The surface this antibody Fv covers is mostly helical, with patches from the beginning, middle and C-terminal end of its target, a putative pterin-4-alpha-carbinolamine dehydratase from an unclassified Methyloversatilis.

Target sequence: MDAHELAQQHCTPQKGAHKRLTGDTLTTHLRSVPGWIEMDNHISKDFQFADYAQVVEFVNQVAALAAAEDHHPDIMFGFNRVRVVFTTHSVRGVSINDLICAARIEAMRNL

Starting design: VH: QVQLVQSGAEVKKPGASVKVSCKAFGYTSTFSYMHWVRQAPGQGLEWVGWINLSSGNTNYAQKFQGRVTMTRDTSISTAYMELSRLRSDDTAVYYCARLQLSGTLELIWGQGTMVTVSS VL: DIQMTQSPSSVSASVGDRVTIACRASESINTDLNWYQQRPGKAPQLLIYAASVLQSGVPSRFSGSGSGTDFTLTINSLQPEDFATYYCQQSRSRTRTFGGGTKLEIK

Predicted structure:
């Protein structure tokens, strides 16, 4: 599934280990969301900004998107950078919801 | 179905101001930006700026800094672009554009507003 | 503001031809580059975002590539509806900028 197909989807409840993405399937989806990396059953990306006002604006946009999808990241931010981290606890790893939200963030920030 | 509908054509004299409106229909949230893009007759596209519809924060192209003001009224789902101290080279079609993330991902454009500046 | 330089400014081509349009950024924009198509008398339409991601309804004969400063739009097997003006636009900076455009005309 490419980045556009991911970005068009909405998050749905993911239950059970068969919904966990691993191996070649996970690797293929990550190539569709450049800059997102998997580590320890989480996916994350770092974003850089010129100042803290831009950081706060981006954080609020990510939070609003997460609220709308009912799928929430951990967000860490400082003066000029933001890290966004997704995982799906119900599958104890990465699910399609994590990739959907990553793809929607990429569409949002480019358009 | 989402749609952006702009105010009608304007004719202005040099030195005046113009305020173009863009009303959004069918959107369920305000977390996207409203972009403004203009195109002089026979010329290319020129990005004017954007406004964050939820916060009201703006960013303008350097060329327009100090002459453009973008605002919005969330109660009527309408964004505005005001350009002051008009000159003849501001004659252009002005478009608003906004991303839709609900349903099919799509960048939606208004129909355009012709602004003519002539002596 | 990041300057975007588009080349050529115009191109004449025939139906069935392969056409390539170049876009160069004044500094690295990673893959934060969009392409738009504008037919005469119409608003622009998004063709490609993030350098290579095709918008819904865009035929597979269109492709985008590049990263950093150099980007290309390719149209394979040109069709009559493809005669339009094409614009690149960077989305790296909050202050977006368009390229100057490339007019694609029928030969």
């Amino acid at each position: 599934m490419d980045a556009h197909e991911l970005a068009q989807q909405h998050c749905t409840p993911q239950k059970g280990a068969h919904k966990r993405l691993t191996g070649d399937t996970l690797t293929t989806h990550l190539r569709s969301v450049p800059g997102w990396i998997e580590m320890d059953n989480h996916i994350s990306k770092d974003f850089q900004f010129a100042d803290y006002a831009q950081v706060v604006e981006f954080v609020n946009q990510v939070a609003a998107l997460a609220a709308a999808e009912d799928h929430h990241p951990d967000i860490m931010f400082g003066f000029n950078r933001v890290r966004v981290v997704f995982t799906t606890h119900s599958v104890r790893g990465v699910s399609i919801n994590d990739l959907i939200c990553a793809a929607r963030i990429e569409a949002m920030r480019n358009l | 179905q989402v749609q952006l509908v702009q105010s009608g054509a304007e004719v202005k004299k040099p030195g005046a101001s113009v305020k173009v409106s863009c009303k959004a229909f069918g959107y369920t949230s305000t977390f996207s930006y409203m972009h403004w893009v203009r195109q002089a007759p026979g010329q290319g596209l020129e990005w004017v700026g954007w406004i964050n519809l939820s916060s009201g924060n703006t960013n303008y192209a350097q060329k327009f800094q100090g002459r453009v003001t973008m605002t919005r009224d969330t109660s009527i789902s309408t964004a505005y672009m005001e350009l002051s101290r008009l000159r003849s080279d501001d004659t252009a079609v002005y478009y608003c554009a906004r991303l839709q993330l609900s349903g099919t991902l799509e960048l939606i454009w208004g129909q355009g507003t012709m602004v003519t500046v002539s002596s | 503001d990041i300057q975007m330089t588009q080349s050529p400014s115009s191109v004449s081509a025939s139906v069935g031809d392969r056409v390539t349009i170049a876009c160069r950024a004044s500094e690295s924009i990673n893959t934060d580059l969009n392409w738009y198509q504008q037919r005469p008398g119409k608003a622009p339409q998004l063709l490609i975002y993030a350098a290579s991601v095709l918008q819904s309804g865009v035929p597979s004969r269109f492709s985008g590539s590049g990263s950093g400063t150099d980007f290309t739009l390719t149209i394979n097997s040109l069709q009559p509806e493809d005669f339009a003006t094409y614009y690149c636009q960077q989305s790296r900076s909050r202050t977006r900028t368009f390229g100057g455009g490339t007019k694609l005309e029928i030969k």

Every structure here is a model, and every statement about binding comes from prediction, not measurement. Binder residues are marked VH or VL, unmarked residues are the target's, and numbering runs sequentially along each chain. Each design is built on, and compared with, the best so far, called the parent sequence.

## VH 104 and VL 53

With glutamate in place of VH Thr104 and threonine in place of VL Val53, is the design a poorer binder? No, it is predicted to be a better one, and both edits enter the parent sequence.

VL Thr53 rests against Ala3 and His4 as valine does, offering a similar shape with a hydroxyl. Either residue at VH 104 only grazes Gln8. VL Tyr49 gains packing against His4, while VL Asp32 comes near the like-charged Glu106. Neither edit can be credited alone.

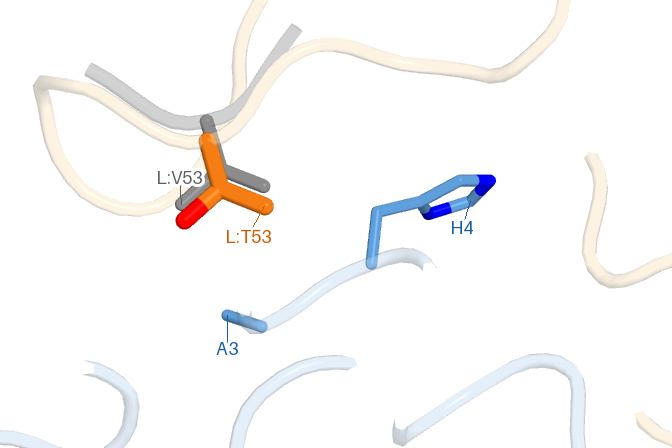
Threonine (orange) in place of VL Val53 (gray), beside target Ala3 and His4 (blue). In every panel, a dashed line is a polar contact in that particular model; the text counts only contacts that most of the models share.

## VL 54 and VL 94

What's the verdict on serine in place of VL Leu54 and threonine in place of VL Arg94? Indifferent: predicted binding hardly changes, and the parent sequence stays.

VL Thr94 gives up arginine's salt bridge to Glu57 but hydrogen-bonds to Gln54. VH Tyr33 and VH Asn57 gain hydrogen bonds to Glu57, which may compensate. VL 54 remains peripheral.

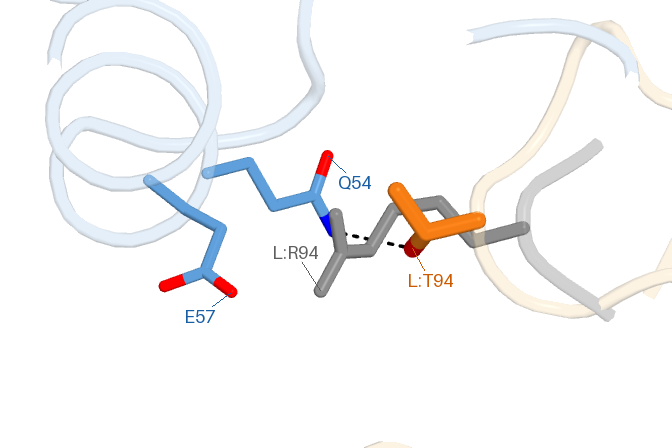
Threonine in place of VL Arg94, with target Gln54 and Glu57.

## VH 105 and VL 49

Do asparagine in place of VH Leu105 and phenylalanine in place of VL Tyr49 strengthen or weaken the complex? They weaken it greatly in the prediction, leaving no reliable pose.

In the parent sequence, both residues lie against His4 and Ala107, and the tyrosine also hydrogen-bonds to His4. Asparagine makes a nonpolar contact polar, and phenylalanine removes a hydroxyl. Either could be costly.

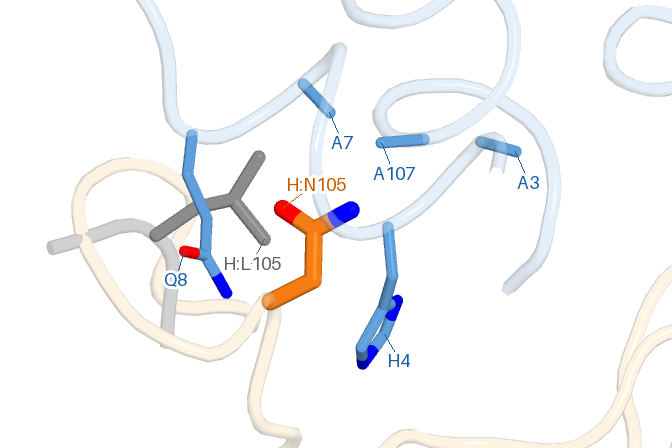
Asparagine in place of VH Leu105, with target His4, Ala7, Gln8 and Ala107.

## VH 55 and VL 96

Does lysine in place of VH Ser55, with tyrosine in place of VL Arg96, make a poorer binder? Yes, a far poorer one by prediction.

The original serine only brushes Glu57, whereas the arginine hydrogen-bonds to the backbone of Arg109. The new design cannot be placed with confidence, so the cause stays open.

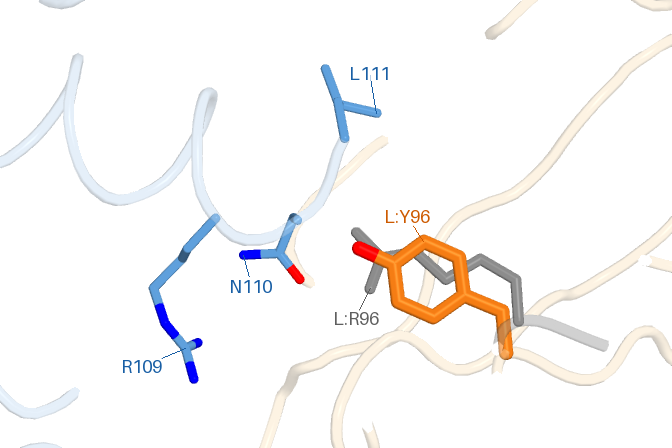
Tyrosine in place of VL Arg96, with target Arg109, Asn110 and Leu111.

## VL 49 and VL 94

How should we judge histidine in place of VL Tyr49 and threonine in place of VL Arg94? Unfavorably: computed binding is much weaker, and the pose is uncertain.

The same threonine is tolerated in the second design, so suspicion falls on histidine. Its smaller, more polar ring may fail to reproduce tyrosine's packing against His4, Ala107 and Leu111.

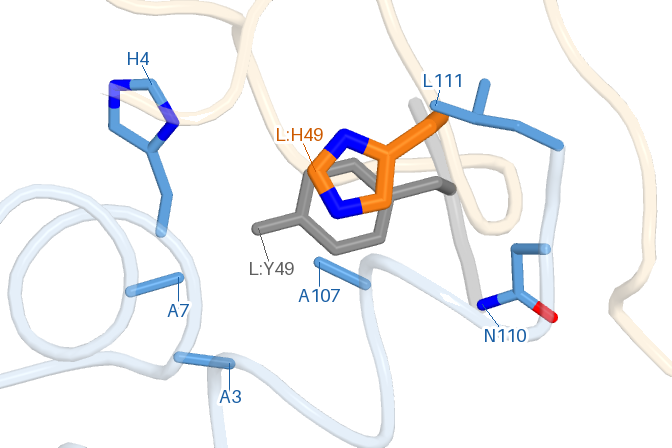
Histidine in place of VL Tyr49, with target His4, Ala107 and Leu111.

## VH 104 and VL 53 again

Is the complex stronger or weaker with arginine in place of VH Glu104 and glutamine in place of VL Thr53? Neither, as modelled, so the parent sequence stands.

VH 104 still only skims Gln8, which may explain why reversing its charge is tolerated. VL Gln53 loses the packing against Ala3 and His4, and other His4 contacts lapse. New contacts from VH Leu101 to Met108 and VH Gly103 to His10 perhaps offset this.

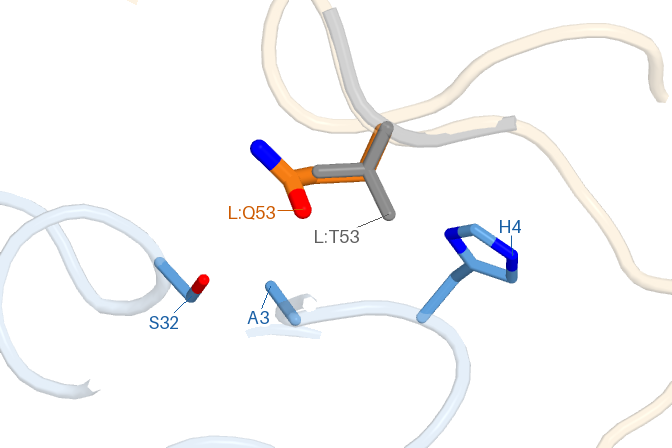
Glutamine in place of VL Thr53, with target Ala3, His4 and Ser32.

## VH 52 and VH 107

Is binding poorer with lysine in place of VH Asn52 and methionine in place of VH Leu107? Yes, it is expected to be far poorer.

Lysine might seem a natural partner for Glu57, yet it forms no salt bridge, and asparagine's hydrogen bond to that residue disappears. Methionine gains packing against Leu111. The lost bond is a plausible cause, though the edits are not tested apart.

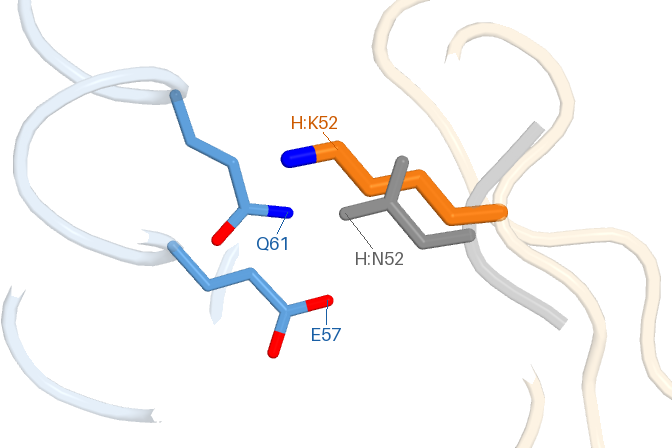
Lysine in place of VH Asn52, with target Glu57 and Gln61.

## VH 35 and VL 31

What's the verdict on aspartate in place of VH His35 and isoleucine in place of VL Thr31? Unfavorable: much weaker predicted binding, without a dependable pose.

VL Thr31 scarcely reaches Pro34, but VH His35 hydrogen-bonds to the backbone of Leu111. Because Leu111 ends the chain, aspartate could both lose that bond and repel the terminal carboxylate.

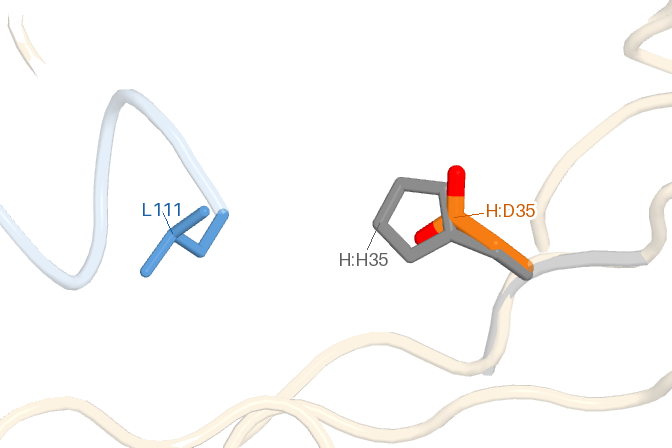
Aspartate in place of VH His35, laid onto the parent sequence's pose beside target Leu111.

## VH 106 and VL 55

Do lysine in place of VH Glu106 and alanine in place of VL Gln55 strengthen or weaken the complex? They are predicted to do neither, and are not kept.

VH 106 has no consistent target contact with either charge, and VL 55 only brushes His4 before and after. There seems little here to lose.

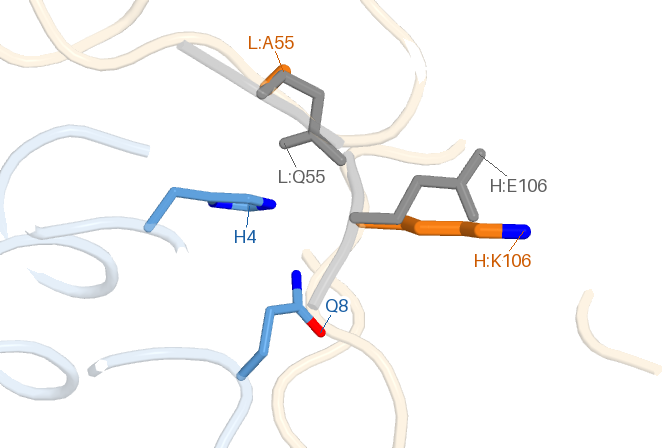
Alanine in place of VL Gln55 and lysine in place of VH Glu106, with target His4 and Gln8.

## VH 33 and VL 94

With phenylalanine in place of both VH Tyr33 and VL Arg94, is the design a poorer binder? No, it is computed to bind better, and becomes the parent sequence.

VH Phe33 loses a hydrogen bond to Gln61 but keeps its packing. VL Phe94 gives up the salt bridge and lies against Phe49, Gln54 and Glu57, while VH Asn57 gains a hydrogen bond to Glu57. Broader packing may outweigh the lost polar contacts, although the gain belongs to the pair.

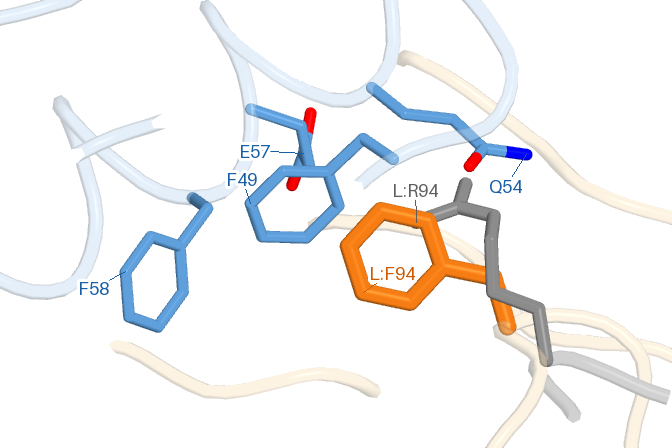
Phenylalanine in place of VL Arg94, with target Phe49, Gln54, Glu57 and Phe58.

## VL 94 and VL 96

How does leucine fare in place of both VL Phe94 and VL Arg96? Unfavorably: modelled binding falls sharply, and no trustworthy pose emerges.

Leucine offers neither a flat ring for Phe49 nor a side-chain hydrogen bond for the Arg109 backbone. Either loss could matter.

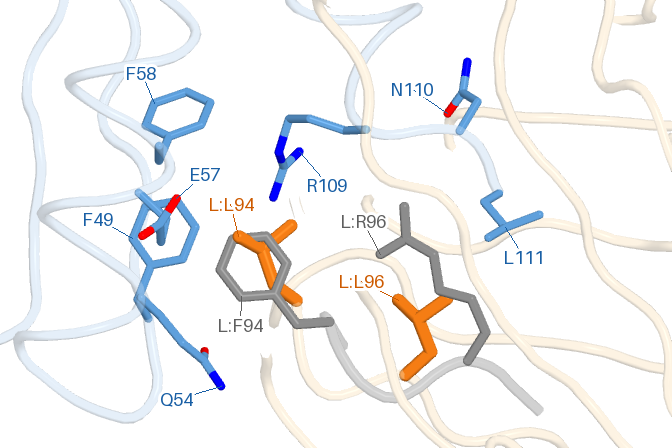
Leucine in place of VL Phe94 and VL Arg96, with target Phe49, Gln54, Glu57 and Arg109.

## VH 31 and VL 96

Does tyrosine in place of both VH Phe31 and VL Arg96 strengthen or weaken the complex? Neither, by prediction, and the parent sequence is unchanged.

VH Tyr31 extends its packing from Ala64 to Asn60 and Gln61, while VH Leu101 loses packing against Arg104. VL Tyr96 preserves the hydrogen bond to the Arg109 backbone. The fourth design's drop may therefore reflect VH Lys55 or the different surrounding sequence.

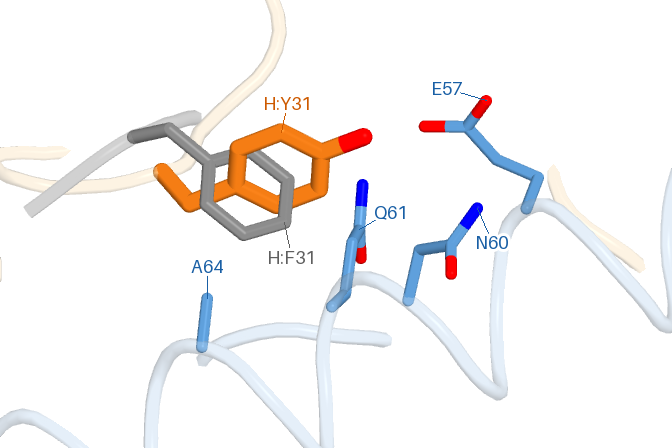
Tyrosine in place of VH Phe31, with target Asn60, Gln61 and Ala64.

## VH 102 and VL 55

Do aspartate in place of VH Ser102 and leucine in place of VL Gln55 make a poorer binder? No, predicted binding improves, and both join the parent sequence.

Two glancing contacts become substantial: VH Asp102 forms a salt bridge with target Arg104, and VL Leu55 settles against His4, although VL Tyr49 lets go of that histidine. Charge pairing, nonpolar packing or both may explain the gain.

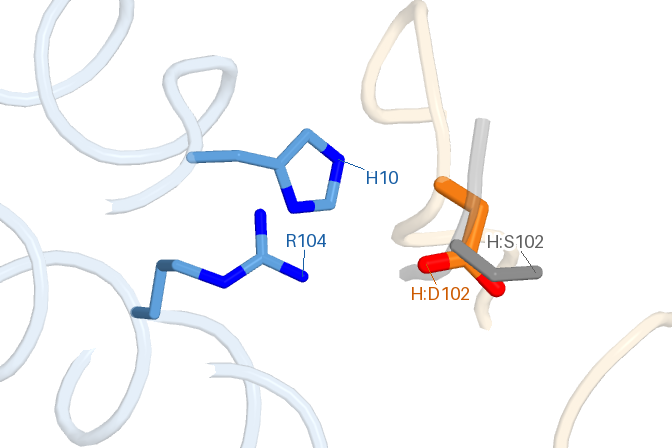
Aspartate in place of VH Ser102, with target His10 and Arg104.

## VH 105 and VL 94

What's the verdict on isoleucine in place of VH Leu105 and arginine in place of VL Phe94? Unfavorable: computed binding is weaker.

Isoleucine adds contacts with His4 and Ala7. Arginine restores the Glu57 salt bridge but abandons Phe49, and VH Trp50 and VH Asn52 stop packing against Glu57. This fits a preference for a ring at VL 94 without proving it.

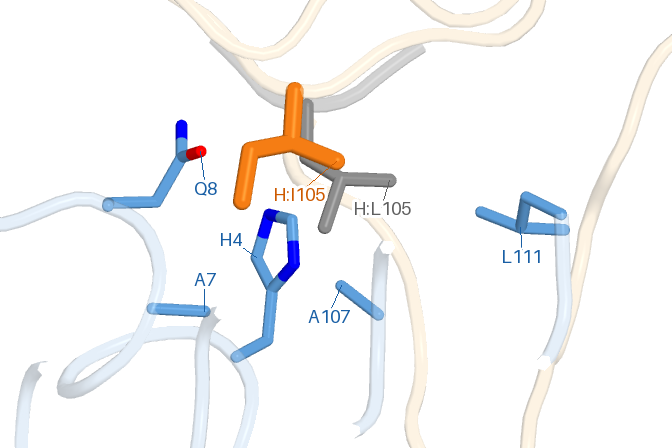
Isoleucine in place of VH Leu105, with target His4, Ala7 and Gln8.

## VL 56 and VL 91

Do aspartate in place of VL Ser56 and tyrosine in place of VL Ser91 strengthen or weaken the complex? They are predicted to weaken it greatly.

VL Asp56 holds on to His4 but loses serine's hydrogen bond to Gln8. VL Tyr91 lies against Arg109 and Asn110 but loses the hydrogen bond to Asn110, and VL Leu46 no longer packs against Leu111. Small hydroxyl side chains may fit these sites better.

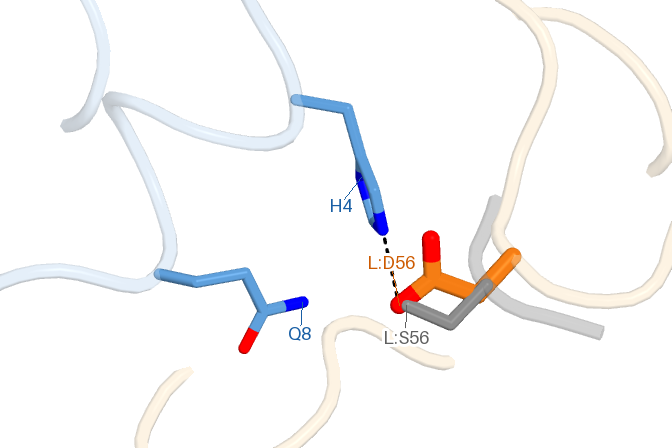
Aspartate in place of VL Ser56, with target His4 and Gln8.

## What the target wants

The best design is the thirteenth, predicted to bind far better than the start and modelled with a confident interface. It carries VH Phe33, VH Asp102, VH Glu104, VL Thr53, VL Leu55 and VL Phe94.

Its sequence: VH: QVQLVQSGAEVKKPGASVKVSCKAFGYTSTFSFMHWVRQAPGQGLEWVGWINLSSGNTNYAQKFQGRVTMTRDTSISTAYMELSRLRSDDTAVYYCARLQLDGELELIWGQGTMVTVSS VL: DIQMTQSPSSVSASVGDRVTIACRASESINTDLNWYQQRPGKAPQLLIYAASTLLSGVPSRFSGSGSGTDFTLTINSLQPEDFATYYCQQSRSFTRTFGGGTKLEIK

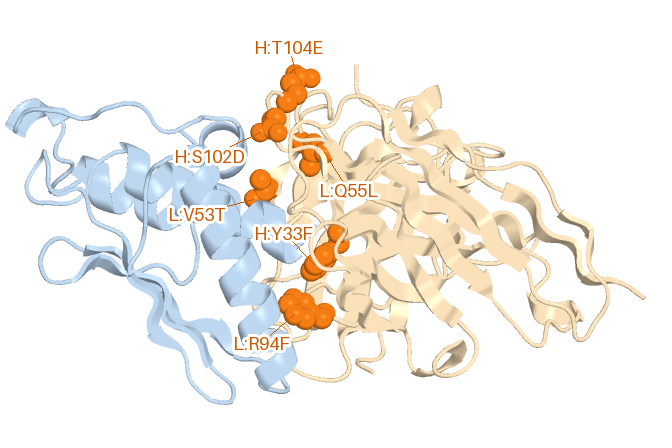
The whole final complex, with the target pale blue, the binder pale orange and side chains that differ from the start as orange spheres.

Because edits come in pairs, preferences at single positions are inferences. Around the target's C-terminal end, the predictions favor packing from VL Tyr49, an acid at VH 102 facing Arg104, and hydrogen-bonding side chains at VH 35, VL 91 and VL 96. At the N-terminal helix, they favor leucines at VH 105 and VL 55, with small polar residues at VL 53 and VL 56. Around Phe49, Glu57 and Gln61, they favor rings at VH 33 and VL 94, with neutral donors such as VH Asn52 serving Glu57.

They disfavor designs that make the packing at VH 105 or VL 49 more polar, put an acid beside the terminal Leu111, or trade a small hydrogen-bonding residue for bulk. Nor do they reward a positive charge simply for being near Glu57.